Reading a nanobody's interface with a guanylate cyclase-related protein

The starting design is a nanobody (VHH) modeled against a guanylate cyclase-related protein from Reinekea, at a mostly helical site rich in charged residues. All structures here are computed, and every verdict on binding is a prediction from a modeled interface rather than a measurement.

Target sequence: MLGIIFTELAEYSIDKVGLEQWNRALAELQLSSHGAYTTGQRYNDDEAMRVFGWLHATTGQTVRGLLNEFGCRLFDTLRQRTLNNYMVDTDFANFLKHIDKTTHDKVRSYFPGSSPPNFQVLDTEGGLVMHYQSDRRLCFLAEGLIEASAEFYKKNITLNHTICMHEGADHCEIIVLIDD

Starting nanobody: QVQLVESGGGLVQAGDSLRLSCAASGRTSSIKGTAWFRQAPGKEREFVAAIRFKYDLTYYADSVRGRFTISKDNAKNTVNLRMNSLKSEDTAIYYCAAGVGRFYYRANREENYDYWGQGTQVTVSS

This is the structural model for those sequences.
């Protein structure tokens, strides 16, 4: 992952537990950067998961909830840095349907390394069905990004995460119902 | 329309505990999260605690972390603030606030909350 993702994760963690507890986490987790990340530098993905595991242990909040919330936070950063011109020229449904080419490649550049995530988006009655597969298994972060993008387009949605890699499946299925 | 009514305020001694409740009525299914803010005399209103209903995610101001607990009671349709180890600095009017946005960019920002209660007084004597 790029350092900007870890900078956002550090800020998120401070918001969850306060600066004092975050400074203790830096000592306990022995992060390679000691909490000082360079935006363009690459860092190990396992560091991010260690931070989420520590947040779970410290707060009792589920990793699913923490990843979803972090995804909501990342949306604004990704929109401002790379997606804004694309997002203002389309709508919510078309944004999701075309996530595989322009949007996916831009977001993927922040997560360099292993096999690229696969997105397939299909029309369904009342919304969209998204199939997500990735070695990183970040489907709950993807949930948060979808929800934040719906808020940007002022759409009321219902997310149903019907198949999940965290439950032993080989992919995720996320049904996005769009309330007109 | 959503209406919020705070209850449970009063006069207590330092070191005591108190429980505030926020009752919501009207279109309550639209609420995505609830927060408590407080305003002491002559000070700006400040964030206390918040709960986002999706995944029951909680946030606390540093001044109350470890002493206060925010929780949702689905049976009563209330959000509660349990305040332990109260200090004279906790003396304020406490306001309940509710947001209908799908995601809270920052839980401590007043502009993220669409509906506000009238407030309840908490006074902590030494």
């Amino acid at each position: 992952m790029l350092g900007i993702i870890f900078t956002e994760l550090a800020e998120y963690s401070i918001d969850k537990v306060g600066l004092e507890q975050w400074n203790r986490a830096l000592a306990e987790l022995q992060l390679s950067s000691h909490g000082a990340y360079t935006t363009g530098q690459r860092y190990n993905d396992d560091e991010a998961m260690r931070v989420f595991g520590w947040l779970h242990a410290t707060t009792g909040q589920t990793v699913r909830g923490l990843l979803n919330e972090f995804g909501c936070r990342l949306f604004d950063t990704l929109r401002q840095r790379t997606l804004n011109n694309y997002m203002v020229d389309t709508d919510f449904a078309n944004f999701l349907k075309h996530i595989d080419k322009t949007t996916h490649d831009k977001v993927r550049s922040y997560f360099p390394g292993s096999s690229p995530p696969n997105f397939q988006v299909l029309d369904t009655e009342g919304g969209l069905v998204m199939h997500y597969q990735s070695d990183r298994r970040l489907c709950f972060l993807a949930e948060g990004l979808i929800e934040a993008s719906a808020e940007f387009y002022k759409k009321n949605i219902t997310l149903n995460h019907t198949i999940c890699m965290h439950e032993g499946a080989d992919h995720c299925e996320i049904i996005v119902l769009i309330d007109d | 329309q959503v209406q919020l009514v705070e209850s449970g305020g009063g006069l207590v001694q330092a070191g005591d505990s108190l429980r505030l409740s926020c009752a919501a009525s009207g279109r309550t299914s639209s609420i995505k999260g609830t927060a408590w803010f407080r305003q002491a005399p002559g000070k700006e209103r400040e964030f206390v605690a918040a709960i986002r209903f999706k995944y029951d995610l909680t946030y606390y101001a540093d001044s109350v972390r470890g002493r206060f607990t925010i929780s949702k009671d689905n049976a009563k349709n209330t959000v509660n603030l349990r305040m332990n180890s109260l200090k004279s600095e906790d003396t304020a009017i406490y306001y309940c606030a509710a947001g209908v946005g799908r995601f809270y960019y920052r839980a401590n920002r007043e502009e993220n909350y669409d509906y506000w209660g009238q407030g309840t007084q908490v006074t902590v004597s030494s």

Residues are numbered sequentially along each chain, not by an antibody scheme. CDR2 supplies most of the starting contacts. Binder R52 and K54 form salt bridges with target E147, Y55 lies over target R64, G65 and N68, and L57 rests against target Q61, G65 and E69. Binder T58 hydrogen-bonds to target K16 and Q61, Y59 to target E69, and framework R65 to the backbone of target K16 and V17. In CDR3, binder R102 and Y105 reach target E151 and D76 respectively, while R106 sits near the like-charged target R73.

Each candidate alters the working design, meaning the best so far, and is compared with it. Changes always refer to the binder.

1. Which direction does predicted binding move with L57V? Downward. This CDR2 leucine touches target Q61, G65 and E69, whereas the shorter valine keeps G65 and E69 but no longer reaches Q61. The branched side chain probably covers this patch less well. The starting sequence remains the working design.

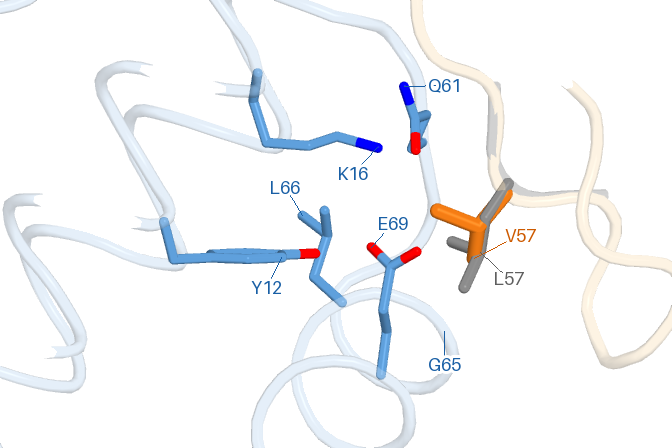
L57V is shown with target K16, Q61, G65 and E69, with the old side chain in gray, the new one in orange and target residues in blue. Each close-up shows one of several predicted models, with close polar atoms joined by dashes; the description keeps to bonds found in a majority of the models.

2. Is G99A predicted to enhance affinity, reduce it, or be neutral? Neutral. Neither glycine nor alanine at this CDR3 position makes a steady target contact, so the added methyl group seems to have little to act on. Binder R106 is no longer close to target R73, without evident benefit. The change is not kept.

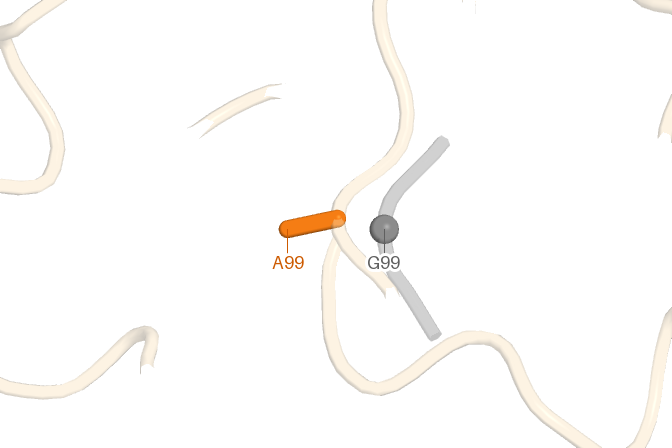
G99A is shown with no target residue close enough to be drawn.

3. Is this binder improved by K54R+F103L? It appears not; predicted binding worsens. In CDR2, arginine keeps the lysine's salt bridge to target E147, adds one to E143 and hydrogen-bonds to the backbone of L159. However, the lysine's close fit against E147 goes, as do hydrogen bonds from binder Y55 to target R64 and binder R65 to target V17. Position 103 in CDR3 has no steady contact before or after. The new polar links may come at their neighbors' expense, but neither change can be blamed alone, and both are dropped.

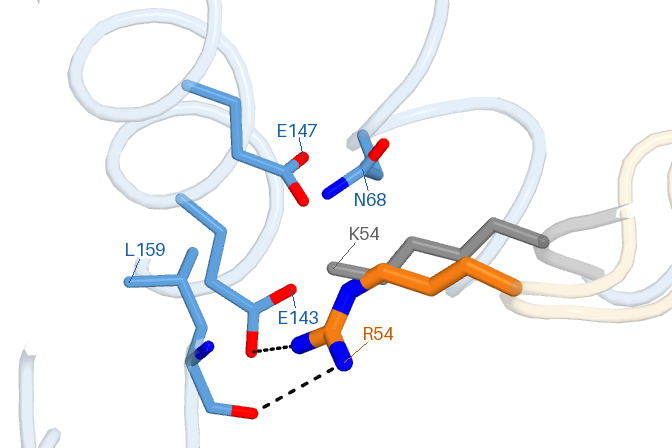
K54R is shown with target N68, E143, E147 and L159.

4. Is Y55A+R106Q likely to gain or lose affinity? It is likely to lose a great deal. The model cannot place this candidate with confidence, so its contacts are unknown. Alanine removes the CDR2 ring that covered target R64, G65 and N68, while glutamine removes a CDR3 charge near target R73. Losing the ring is a plausible cause, though the changes are not tested apart. Neither is kept.

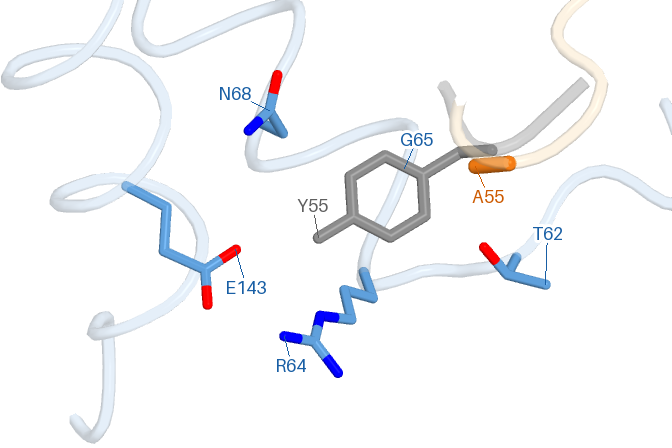
Y55A is shown with target T62, R64, G65, N68 and E143.

5. Is there any predicted binding benefit from R52K+L57A? No benefit, no harm. Lysine gives up the arginine's hydrogen bond to target N68 and salt bridge to E147, and only grazes E69. Alanine retains just the E69 contact, and binder T58 loses its bonds to target Q61. New contacts may compensate: binder Y59 meets target Y12, and binder Y104 meets target F75 and A148. A smaller residue at 57 is therefore not always costly when other things change too. The working design stays as it is.

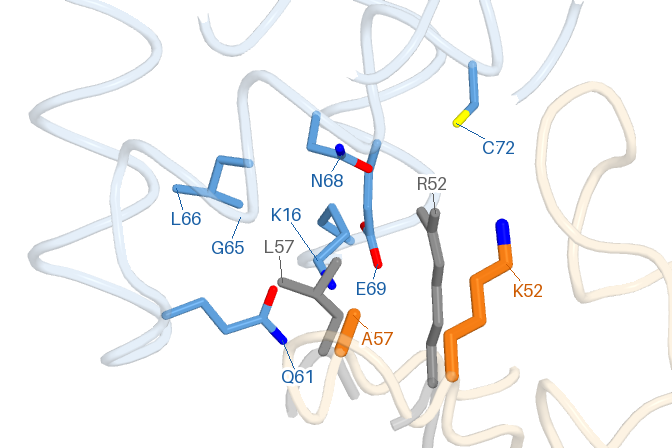
L57A+R52K is shown with target Q61, G65, N68 and E69.

6. Does Y55F+E110P cost anything in predicted binding? No, it gains. Phenylalanine still covers target R64, G65 and N68 but lacks the hydroxyl that bonded to R64 and E143. This suggests that the ring is the useful part, perhaps because those hydrogen bonds barely repay the water they displace. Position 110 in CDR3 makes no steady contact either way, though proline could stiffen the loop. Credit cannot be divided, and both changes enter the working design.

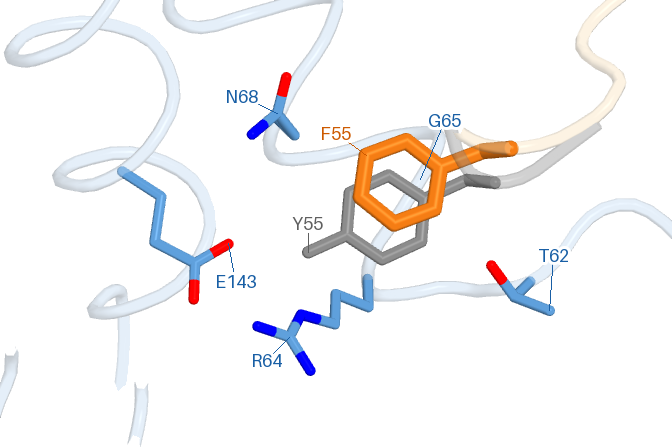
Y55F is shown with target T62, R64, G65, N68 and E143.

7. Which way does predicted binding move with L57F+G101R? Nowhere; it stays about flat. Phenylalanine adds target L66 to the leucine's contacts, and the CDR3 arginine settles against target E151, which glycine only brushed. Binder Y59 gains a hydrogen bond to target K16 but fits less closely against E69. Meanwhile, binder F55 leaves target R64, and binder T58 loses its backbone bond to K16. Gains and losses may cancel, and this candidate is set aside.

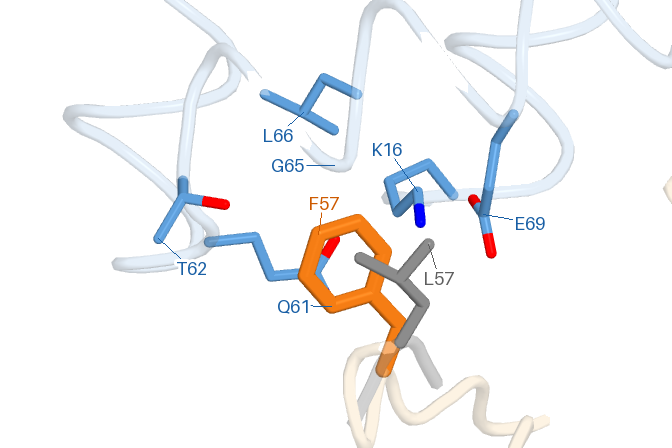
L57F is shown with target Q61, G65, L66 and E69.

8. Would the prediction class R52L+G101R as affinity-enhancing, affinity-reducing or neutral? Affinity-enhancing. In the working design, R52 now only skims target N68, E69, C72 and E147. Leucine instead rests against E69, and R101 again meets target E151. Binder R102 takes up a hydrogen bond to target N68 and a salt bridge to E147, and binder Y104 reaches target F75. Removing an underused arginine from CDR2 may make room for the one in CDR3. Both changes are carried forward.

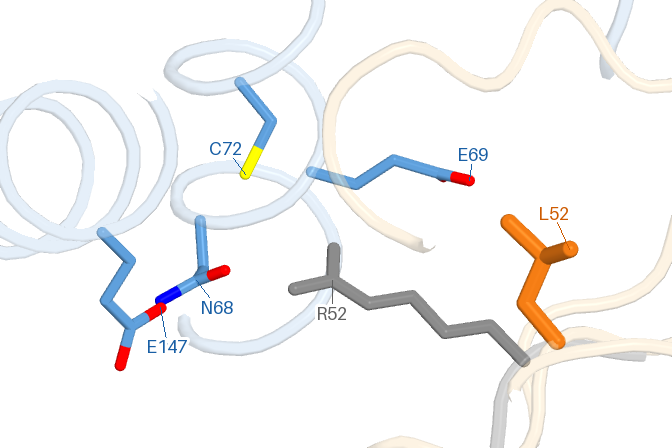
R52L is shown with target N68, E69, C72 and E147.

9. Is the binder improved by Y59R+V100N? It appears not; predicted binding hardly changes. The CDR2 tyrosine lies against target D15, K16 and E69 and hydrogen-bonds to E69, while arginine merely brushes D15. In CDR3, asparagine loses the valine's faint touch on target E151. Binder L52 and F103 also shed contacts, but binder R102, Y104 and Y105 gain them with target E151, E69 and R73 respectively, which may make up the difference. Neither change is kept.

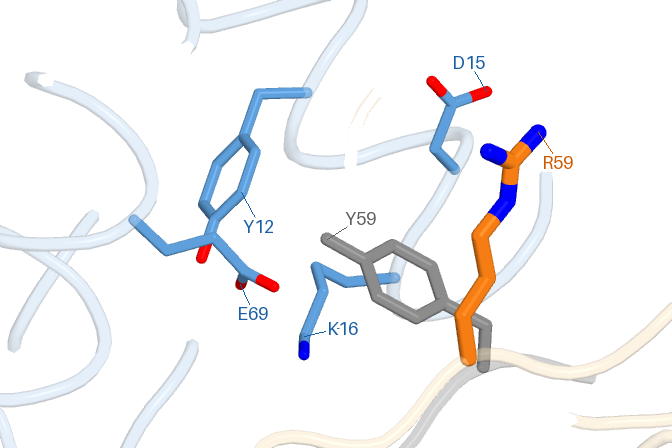
Y59R is shown with target Y12, D15, K16 and E69.

10. Should L52R+F55Y be expected to gain or lose affinity? It is expected to lose heavily. Restoring these starting residues gives R52 a salt bridge to target E69 and returns the hydrogen bonds from Y55 to target R64 and E143. Binder R102 gains contacts too, but binder F103 comes away from target C72 and E147, and binder Y59 from target D15. The contacts alone do not explain so large a drop, which warns against assuming that added polar bonds help. The working design keeps L52 and F55.

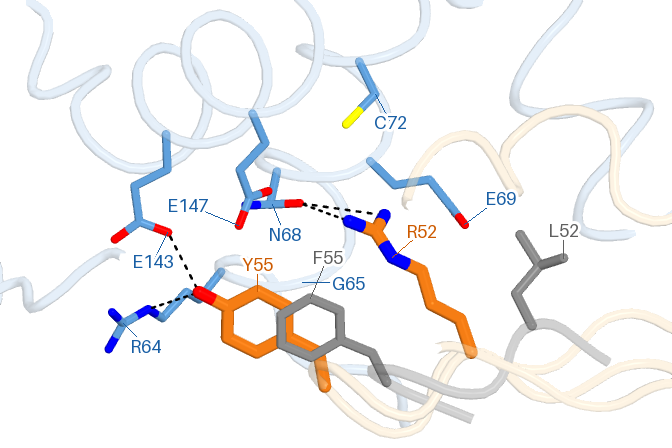
F55Y+L52R is shown with target R64, N68, E69, E143 and E147.

11. Does Y59V+R102F bring any predicted benefit? None. It is a major liability. Valine only grazes target K16 and E69 and cannot supply the tyrosine's hydrogen bond. F102 lies against target C72, E147 and A148 but forfeits the arginine's bond to N68 and salt bridge to E147. Binder R106 also loses a salt bridge to target E8. Since candidate 9 tolerates losing Y59, the missing charge at 102 is a reasonable suspect, though it is not isolated. Both changes are dropped.

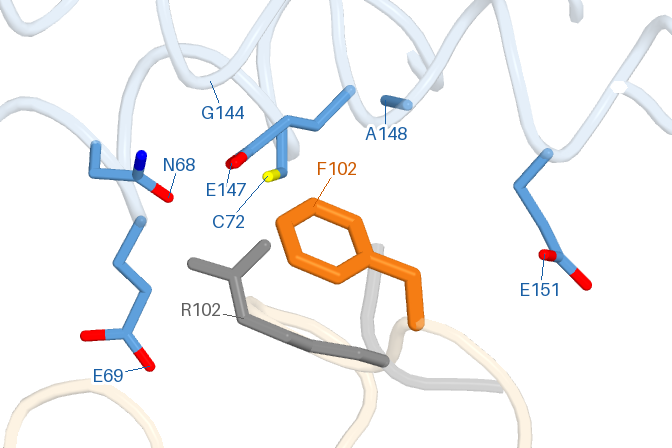
R102F is shown with target N68, C72, E147 and A148.

12. Does T58W+Y59H cost anything in predicted binding? No cost; it holds. In CDR2, tryptophan keeps the backbone bond to target K16 and trades the bonds to Q61 for surface contact with T59 and Q61. Histidine preserves the tyrosine's contact with K16 and hydrogen bond to E69. Some contacts shift elsewhere, including the loss of binder R101 against target E151. The new rings appear to be adequate substitutes with no advantage, so the working design is unchanged.

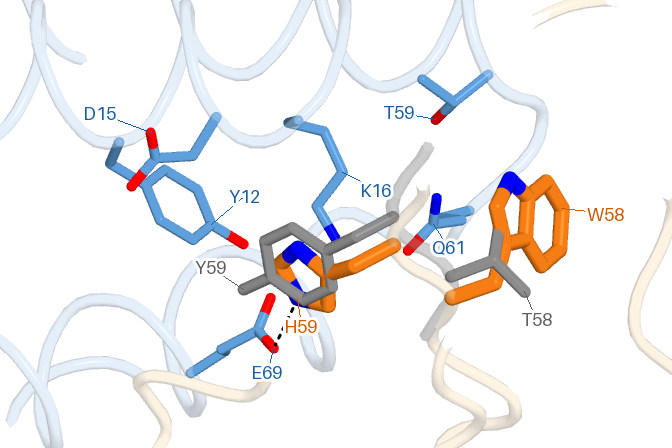
Y59H+T58W is shown with target K16, T59, Q61 and E69.

13. In which direction does L52D+F103K move predicted binding? Downward. Aspartate makes no steady contact where leucine touched target E69, and its negative charge is probably ill suited to that acidic neighbor. F103 in the working design covers target C72, E147, A148 and E151, whereas lysine only brushes E151. Binder R101 gains a salt bridge to E151, but this apparently cannot offset the losses. Either change could be responsible, and neither is kept.

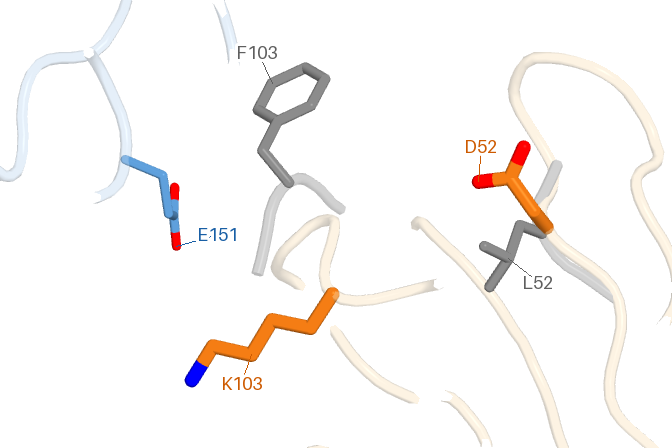
F103K+L52D is shown with target E151, with the old binder laid onto the new pose.

14. Is L57F alone predicted to be affinity-enhancing, affinity-reducing or neutral? Affinity-enhancing. The ring keeps target Q61, G65 and E69 and extends to the hydrophobic L66, probably covering the patch more fully. Binder Y59 gains a hydrogen bond to target K16, and binder R102 engages target E151, although binder L52 and T58 lose contacts. This sequence differs from candidate 7 only by R52L, which supports a benefit from that leucine in this setting. L57F joins the working design.

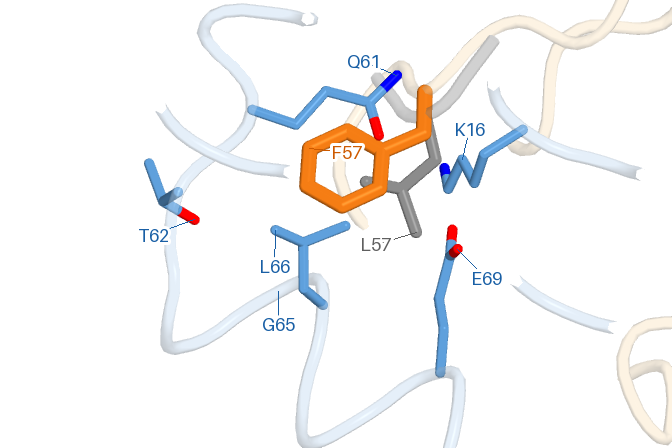
L57F is shown with target K16, Q61, G65, L66 and E69.

15. Is the binder improved by F57P+Y59R? It appears not; predicted binding worsens sharply. Proline keeps only target E69, abandoning Q61, G65 and L66, and may distort the CDR2 backbone. R59 forms a salt bridge with E69 but puts a positive charge beside target K16, where tyrosine made a hydrogen bond. Binder R106 again loses its bridge to target E8. Y59R is tolerated in candidate 9, so suspicion leans toward proline or the combination. Both changes are dropped.

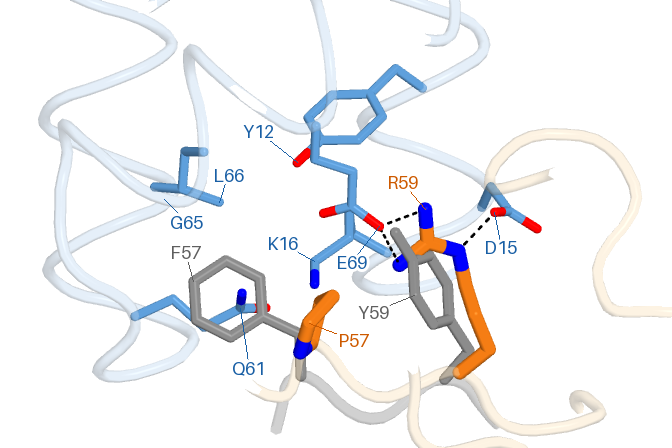
Y59R+F57P is shown with target K16, Q61, G65, L66 and E69.

The best design overall is candidate 14, carrying R52L+Y55F+L57F+G101R+E110P. It is predicted to bind far better than the start, and its interface is modeled with confidence.

Final nanobody: QVQLVESGGGLVQAGDSLRLSCAASGRTSSIKGTAWFRQAPGKEREFVAAILFKFDFTYYADSVRGRFTISKDNAKNTVNLRMNSLKSEDTAIYYCAAGVRRFYYRANRPENYDYWGQGTQVTVSS

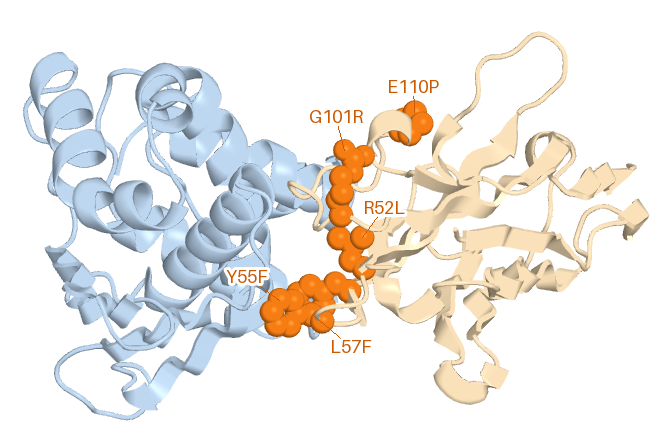
The whole final complex is shown with the target in pale blue, the binder in pale orange and the side chains that differ from the start as orange spheres.

For this target, the predictions favor a nonpolar CDR2 center: phenylalanine at 55 over target G65 and N68, phenylalanine at 57 reaching target L66, and leucine rather than a charged residue at 52. Around it they favor polar partners. Binder K54 and R102 pair with target E147, and binder R106 with target E8 and E11. Binder Y59 bonds to target K16 and E69, although this position tolerates some substitutes. Binder R65 holds the backbone of target K16 and V17, Y105 lies against target C72 and R73, and N108 bonds to target D15. R101 and P110 belong to the best design, but neither is shown to help alone.

The predictions argue against valine at 57. Less directly, because these changes come in pairs, they disfavor alanine at 55, proline at 57, aspartate at 52, lysine at 103, losing the charge at 102, and restoring R52 with Y55. A new salt bridge or hydrogen bond does not by itself earn a better prediction, so each change is best judged by what happens to the whole interface.